# Editing a helical minibinder against a TetR/AcrR family regulator

The target is a TetR/AcrR family transcriptional regulator C-terminal domain-containing protein from Streptomyces sp. TRM68367.

Target sequence: MRRLAERLGTGSTTLYWHVKTKDDVLDLALDAIFHDVPVPRGGGDWCRDVTALLTGWRAALLAHPWSAALLSRPMLGPNVLARSEFLYATLRAAGITGPHLTAAAYGLSNYVIGSALMQATWQPGDDDAAQRAAQEHVQAGADRYPTLAAHGPFTGGDWDTTFTLGLTYLLDGILANAVG

Starting binder sequence: SLLKELEEAYEELVEEVIEIFIKQIMKSKSAEEAKKFLDEAMEEIDEAMEEYQELKKEVEEEEEKEKKKKKKK

The binder has 73 residues and forms two helices joined by a loop. Its first helix runs past the target's Trp17, Tyr16 and Leu28, the region around its loop meets the target's Trp66, and its second helix lies against the target's Lys22, Val25 and Leu26. All structures and binding outcomes here are computed predictions, not measurements.

Each candidate is built from and compared with the template, meaning the best design so far. Edits always refer to the binder.

## Candidate 1: E11I and M42L

With these edits, computed binding goes down sharply. In the template, Glu11 hydrogen-bonds to target Trp17 and rests against it, while Met42 lies against target Thr21 and Lys22. Isoleucine cannot make that hydrogen bond, and branched leucine lacks methionine's reach. No reliable pose emerges, so the new contacts are unknown and either edit could be responsible.

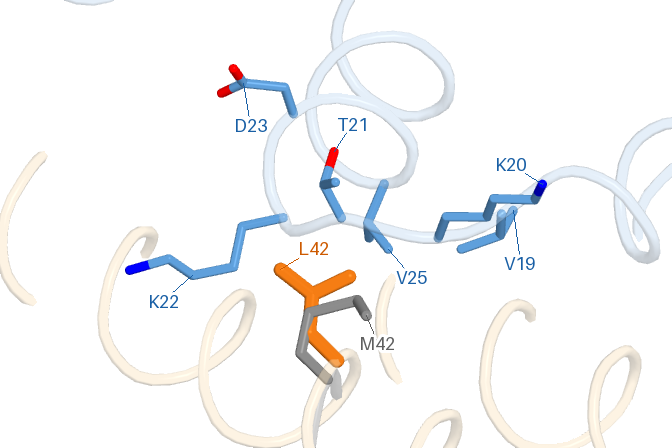
M42L, laid onto the template's pose near target Thr21, Lys22 and Val25, with the old side chain gray, the new one orange and the target's residues blue. The close-ups each come from a single predicted structure, whose polar contacts are dashed; the text goes by what most predictions agree on, which may be fewer bonds.

## Candidate 2: E12A and K35E

Predicted affinity is higher for this pair. Lys35 only grazed target Leu70, whereas Glu35 forms a salt bridge with target Lys22. Glu12 had no steady partner, and Ala12 brushes target Arg7 and Thr10 to Ser12. Elsewhere, binder Glu15 gains a hydrogen bond to target Thr13, and binder Glu11 loses its bond to target Trp17. Placing an acid near a target lysine is a plausible source of the gain, though neither edit is tested alone. Both are carried into the new template.

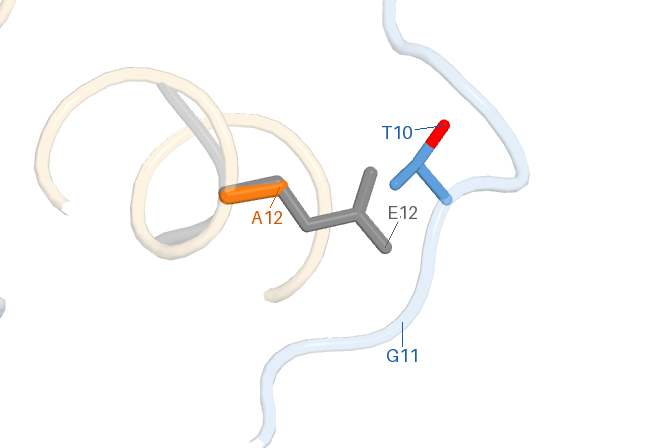
E12A beside target Thr10 and Gly11, with the old binder laid onto the new pose.

## Candidate 3: L13N and I45R

Computed binding goes down, and the template stands. Leu13 nestled against target Arg3, Leu4 and Arg7, but the polar Asn13 finds no lasting contact. Arg45 hydrogen-bonds to the backbone of target Lys20, where Ile45 had skimmed target Val19 and Val25. Binder Glu15 also loses its bond to target Thr13. The lost nonpolar packing may outweigh the new hydrogen bond.

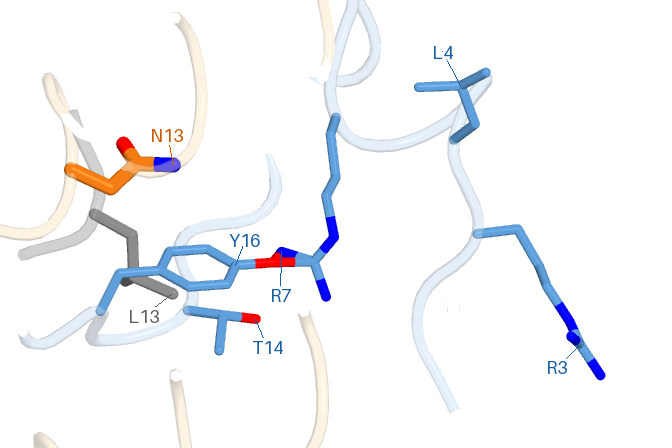
L13N near target Arg3, Leu4 and Arg7.

## Candidate 4: L38A and D39Y

Here computed binding goes up. Ala38 keeps the partners of Leu38, target Lys22, Val25 and Leu26. Tyr39 gives up the salt bridge from Asp39 to target Lys22 and lies against that lysine instead, an arrangement that suits an aromatic ring and a long aliphatic chain.

Binder Ala41 now meets target Val25, Glu35 reaches target Leu70, and Glu15 hydrogen-bonds to target Ser12. The smaller residue at 38 may let the helix settle closer, but the edits cannot be credited separately. This design becomes the template.

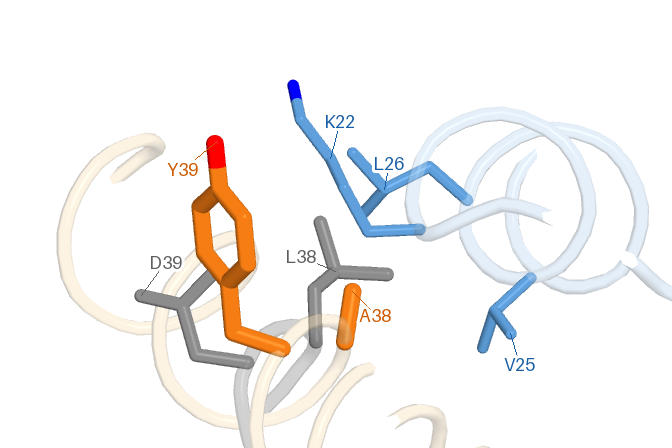
L38A and D39Y with target Lys22, Val25 and Leu26.

## Candidate 5: E11A and E15N

Predicted affinity is essentially unchanged, so neither edit is kept. Ala11 leaves target Trp17 and only grazes target Ser12 and Leu15. Asn15 preserves the hydrogen bond to target Ser12 but loses Glu15's packing against target Thr14 and Tyr16. Binder Glu19 also parts from target Tyr16. This stretch seems tolerant of shorter side chains.

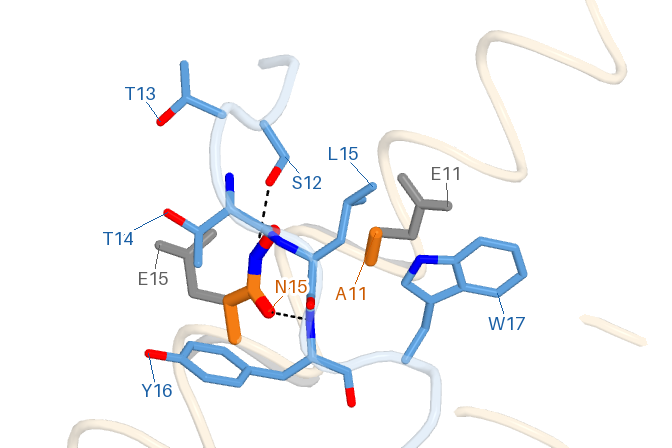
E11A and E15N along target Ser12 to Trp17.

## Candidate 6: E5Q and E15N

Computed binding holds level, and the template stays. Gln5, like Glu5, skims target Leu8, and it also brushes target Gly9. This time Asn15 stays against target Thr14 and Tyr16, bonding to the Tyr16 backbone in place of Ser12. A neutral amide appears to serve as well as an acid at position 15.

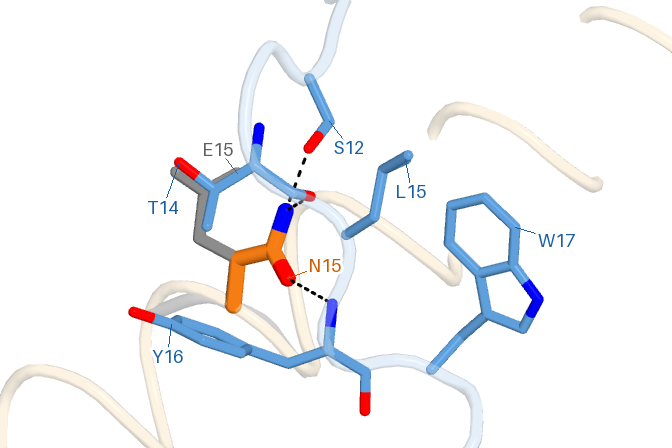
E15N near target Ser12, Thr14 and Tyr16.

## Candidate 7: V17I and V59F

These edits leave predicted affinity where it was and are not retained. Neither valine had a steady partner. Ile17 just reaches target Arg3 and Phe59 just reaches target Leu8, so the added bulk probably buries too little surface to matter.

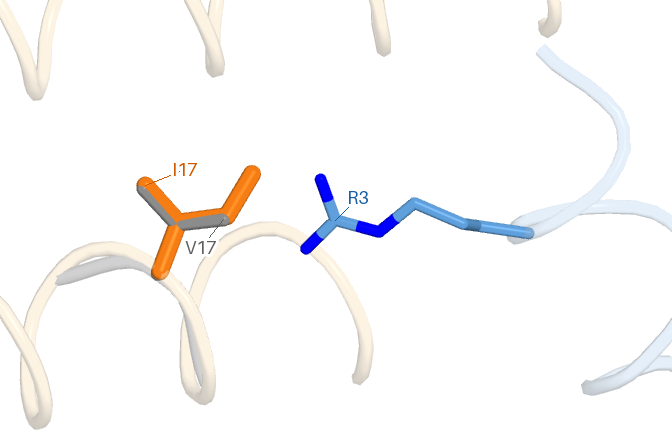
V17I beside target Arg3.

## Candidate 8: E47D and A48Q

There is no clear change in computed binding, and the template remains. Position 47 has no steady contact with either acid, and Gln48 loses Ala48's faint touch on target Leu4. The pose shifts: binder Ala9 leaves target Arg7 and Leu8, and binder Ile18 meets target Leu4 as Leu13 leaves it. The two poses appear similarly favorable.

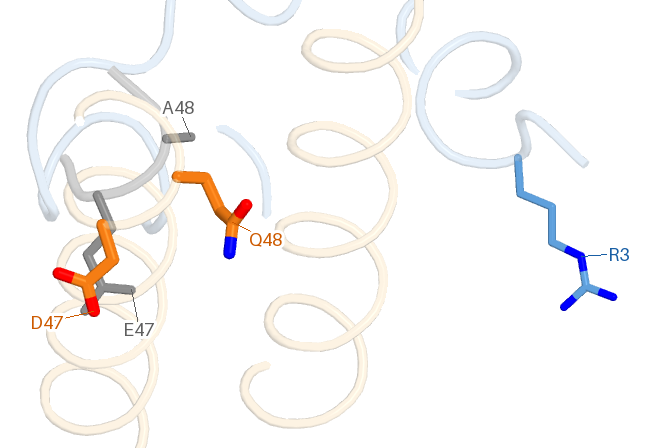
E47D and A48Q, shown with target Arg3.

## Candidate 9: E11A and A31I

Predicted affinity is about the same, so the pair is set aside. Ile31 adds target Ala69 to the Leu70 contact that Ala31 already made, while binder Glu35 loses that leucine. Position 11 trades target Trp17 for Thr14, and binder Tyr10 takes up the tryptophan. Binder Glu19 leaves target Tyr16. Gains and losses may simply cancel.

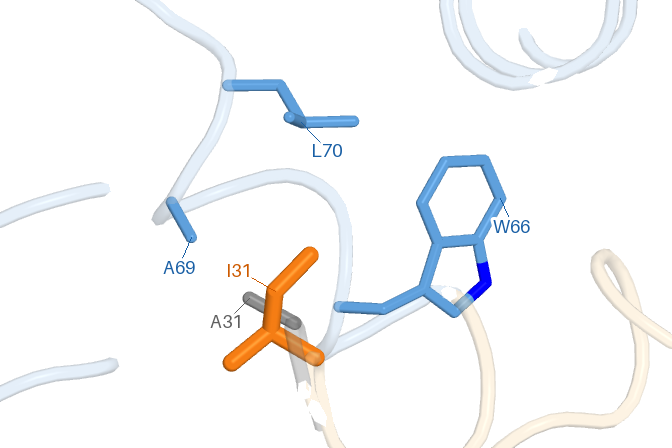
A31I near target Trp66, Ala69 and Leu70.

## Candidate 10: E11A and S28A

Computed binding stays steady, with no change of template. In the loop, Ala28 rests on target Trp66 as Ser28 did, suggesting that the hydroxyl is dispensable. Ala11 brushes target Thr13 and Thr14, and binder Tyr10 again covers target Trp17. Binder Met26 loses its packing with target Trp66, and Glu19 with target Tyr16, at no evident cost.

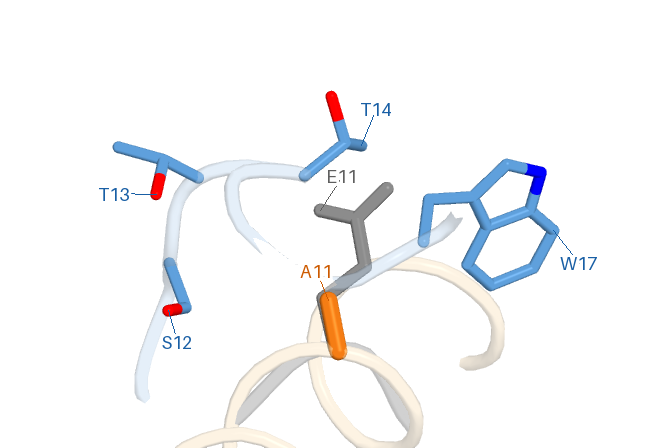
E11A near target Thr13, Thr14 and Trp17.

## Candidate 11: Y39F and E51R

The result is similar predicted affinity, and neither edit goes forward. Phe39 touches target Lys22 more lightly than Tyr39 did. Glu51 lay against target Arg2 and Leu4 and hydrogen-bonded to the backbone of Arg3 and Leu4, whereas Arg51 makes no stable contact. The pose shifts, drawing binder Ala9 and Leu13 back from the target's N-terminal helix and bringing Glu7 and Tyr10 onto target Trp17, which may compensate.

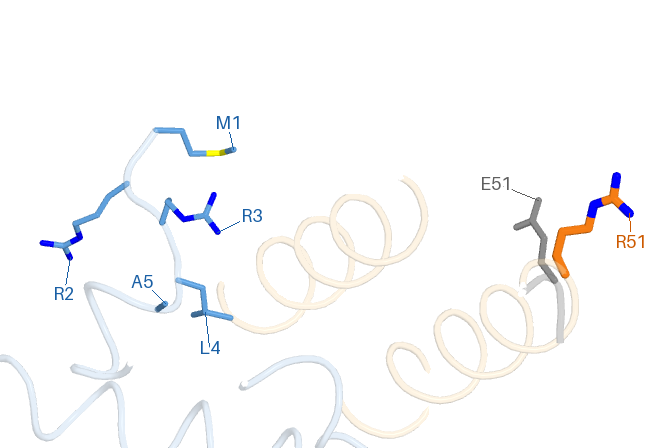
E51R beside target Arg2, Arg3 and Leu4.

## Candidate 12: E44D and E54R

Computed binding hardly moves, and the template is kept. The shorter Asp44 loses Glu44's salt bridge to target Arg3, while position 54 has no steady partner before or after. The pose shifts, with binder Ala9 leaving target Arg7 and Leu8 and Leu13 leaving target Arg7. The contacts do not explain why these losses cost so little.

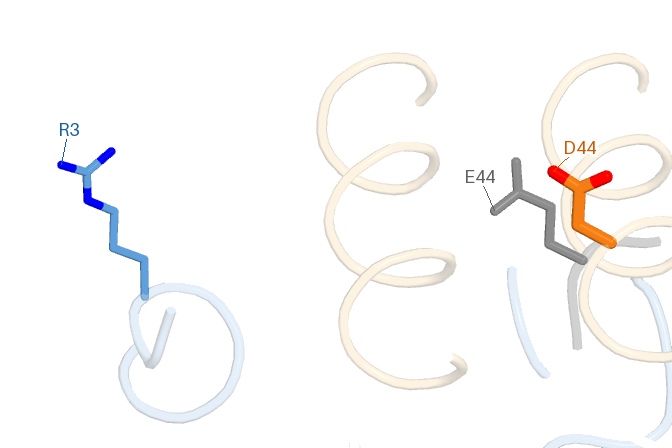
E44D beside target Arg3.

## Candidate 13: S28F and M42A

Predicted affinity is far lower, and both edits are dropped. In the template, Met42 spans target Lys20, Thr21, Lys22 and Val25, and Ser28 sits against target Trp66. No dependable pose is found for the variant. Alanine could leave a gap at 42, or phenylalanine could crowd the tryptophan. Candidate 1 also replaced Met42 and also lost its pose, which implicates the methionine without isolating it.

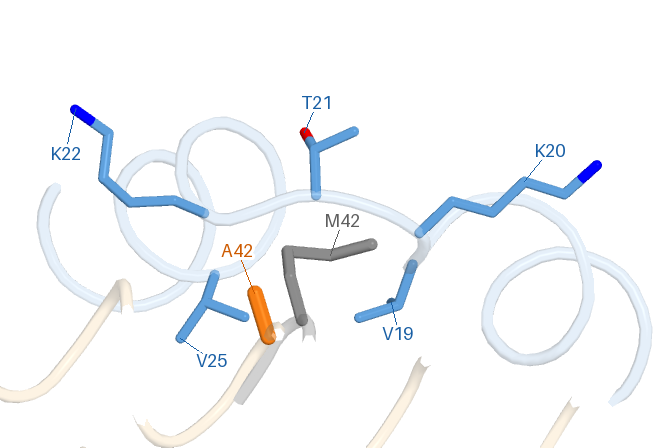
M42A with target Lys20, Thr21, Lys22 and Val25.

## Candidate 14: I18L and K29S

This pair makes little difference to computed binding and is not adopted. Leu18 keeps target Val19 and exchanges Ile18's contact with target Tyr16 for Val25 and Leu28, so this nonpolar patch seems to accept either isomer. Ser29 grazes target Pro65 and Trp66 just as Lys29 did. Binder Glu15 loses its hydrogen bond to target Ser12, Glu51 its bond to the target Leu4 backbone, and Glu19 its contact with target Tyr16.

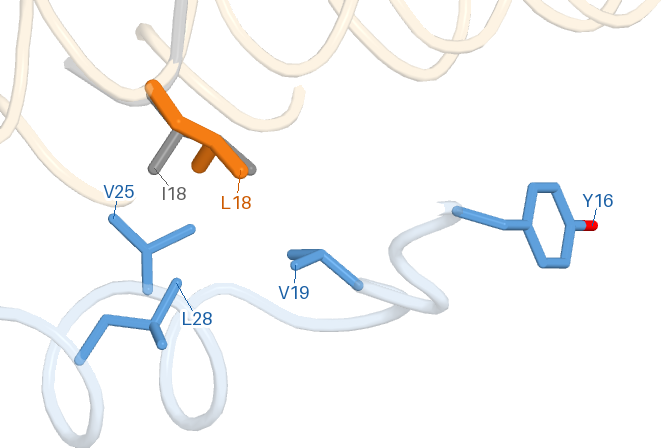
I18L among target Tyr16, Val19, Val25 and Leu28.

## Candidate 15: L13F and E35K

Predicted affinity is lower, so the template stays. Phe13 fails to keep Leu13's contacts with target Leu4 and Arg7. Lys35 breaks the salt bridge with target Lys22, puts a like charge nearby and only skims target Leu26 and Leu70. Binder Glu15, Glu19 and Glu51 lose the same contacts as in candidate 14, where that was tolerated, which points toward the edited sites themselves. Either could contribute: the result agrees with candidate 2 for an acid at 35 and with candidate 3 for leucine at 13.

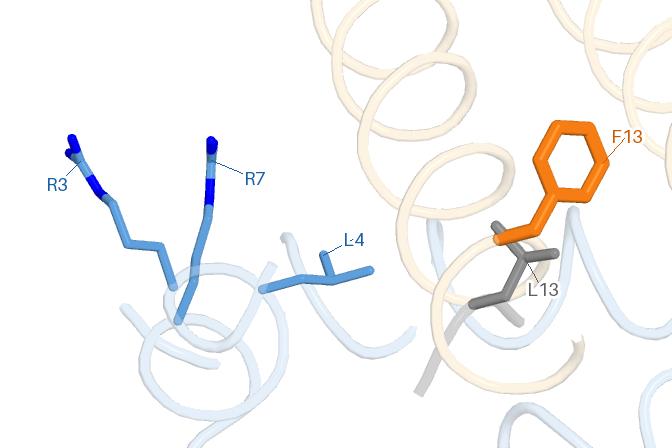
L13F near target Arg3, Leu4 and Arg7.

## Candidate 16: E11A and Y39F

Computed binding is comparable to that of the template, which is retained. Ala11 only brushes target Ser12, Thr14 and Trp17, and binder Tyr10 steps in at the tryptophan. Binder Glu19 leaves target Tyr16. Phe39 again has a light touch on target Lys22, so the tyrosine hydroxyl appears unnecessary.

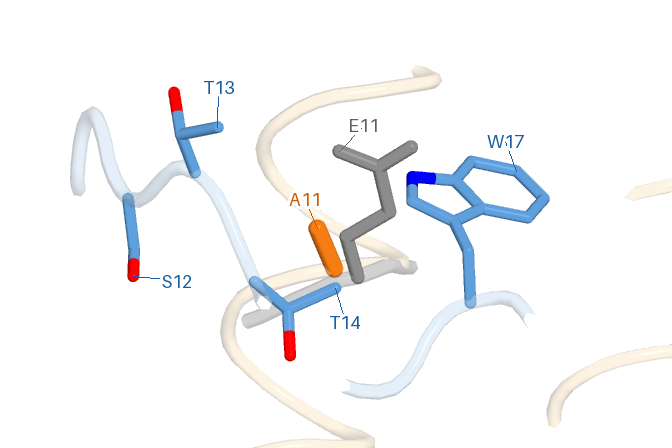
E11A near target Ser12, Thr14 and Trp17.

## Candidate 17: E5M and E51W

Predicted affinity is neither clearly higher nor lower, and the edits are not kept. Met5 loses Glu5's slight contact with target Leu8, and Trp51 keeps none of Glu51's contacts with target Arg2, Arg3 and Leu4. Binder Ala9 also leaves target Arg7, and Glu15 leaves target Ser12 and Thr14. Together with candidate 11, this suggests that Glu51 contributes less than its contacts imply.

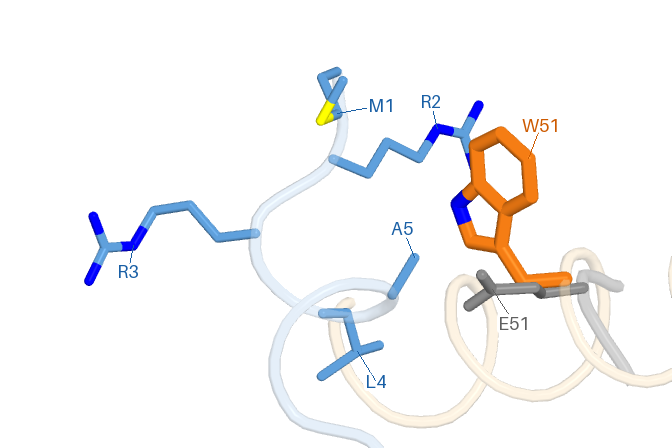
E51W beside target Arg2, Arg3 and Leu4.

## The best design

Candidate 4 is the best overall, carrying E12A, K35E, L38A and D39Y. Its predicted affinity is far higher than that of the starting design, and its interface is modelled with confidence.

Final binder sequence: SLLKELEEAYEALVEEVIEIFIKQIMKSKSAEEAEKFAYEAMEEIDEAMEEYQELKKEVEEEEEKEKKKKKKK

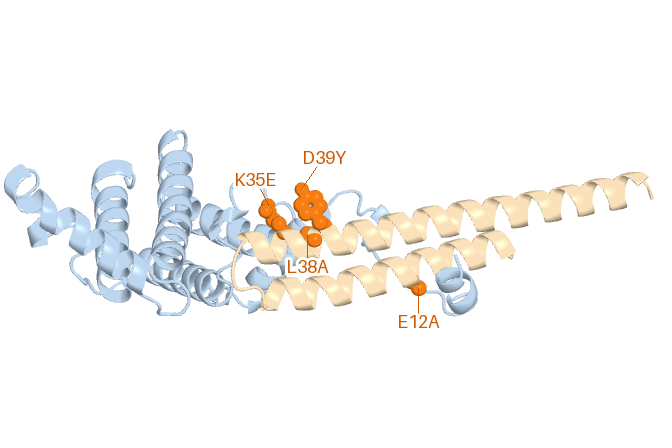
The whole final complex, with the target pale blue, the binder pale orange and the side chains that differ from the start as orange spheres.

## What this target wants from a binder

The predictions favor a second helix fitted around target Lys22, Val25 and Leu26: glutamate at binder position 35 for the salt bridge, a small alanine at 38, an aromatic ring at 39 and a long, flexible methionine at 42. On the first helix, they favor leucine at 13, facing target Leu4 and Arg7, and isoleucine or leucine at 18, facing target Val19. Alanine at 12 arrives with one of the gains. Because the edits come in pairs, these preferences are inferences.

Near the loop, binder Ile25 and Met26 meet the patch of target Ala29, Ala32, Ile33, His64 and Trp66 through nonpolar packing and backbone hydrogen bonds, although neither is tested by an edit. Serine or alanine fits at 28.

The predictions argue against replacing Met42 or Leu13, and against a positive charge at 35. Phenylalanine at 28, isoleucine at 11 and arginine at 45 are also suspect, as each appears only in a design with lower predicted affinity. Alanine at 11, asparagine at 15 and the substitutions tried at 5, 17, 29, 31, 44, 47, 48, 51, 54 and 59 are tolerated, but bring no clear gain in computed binding.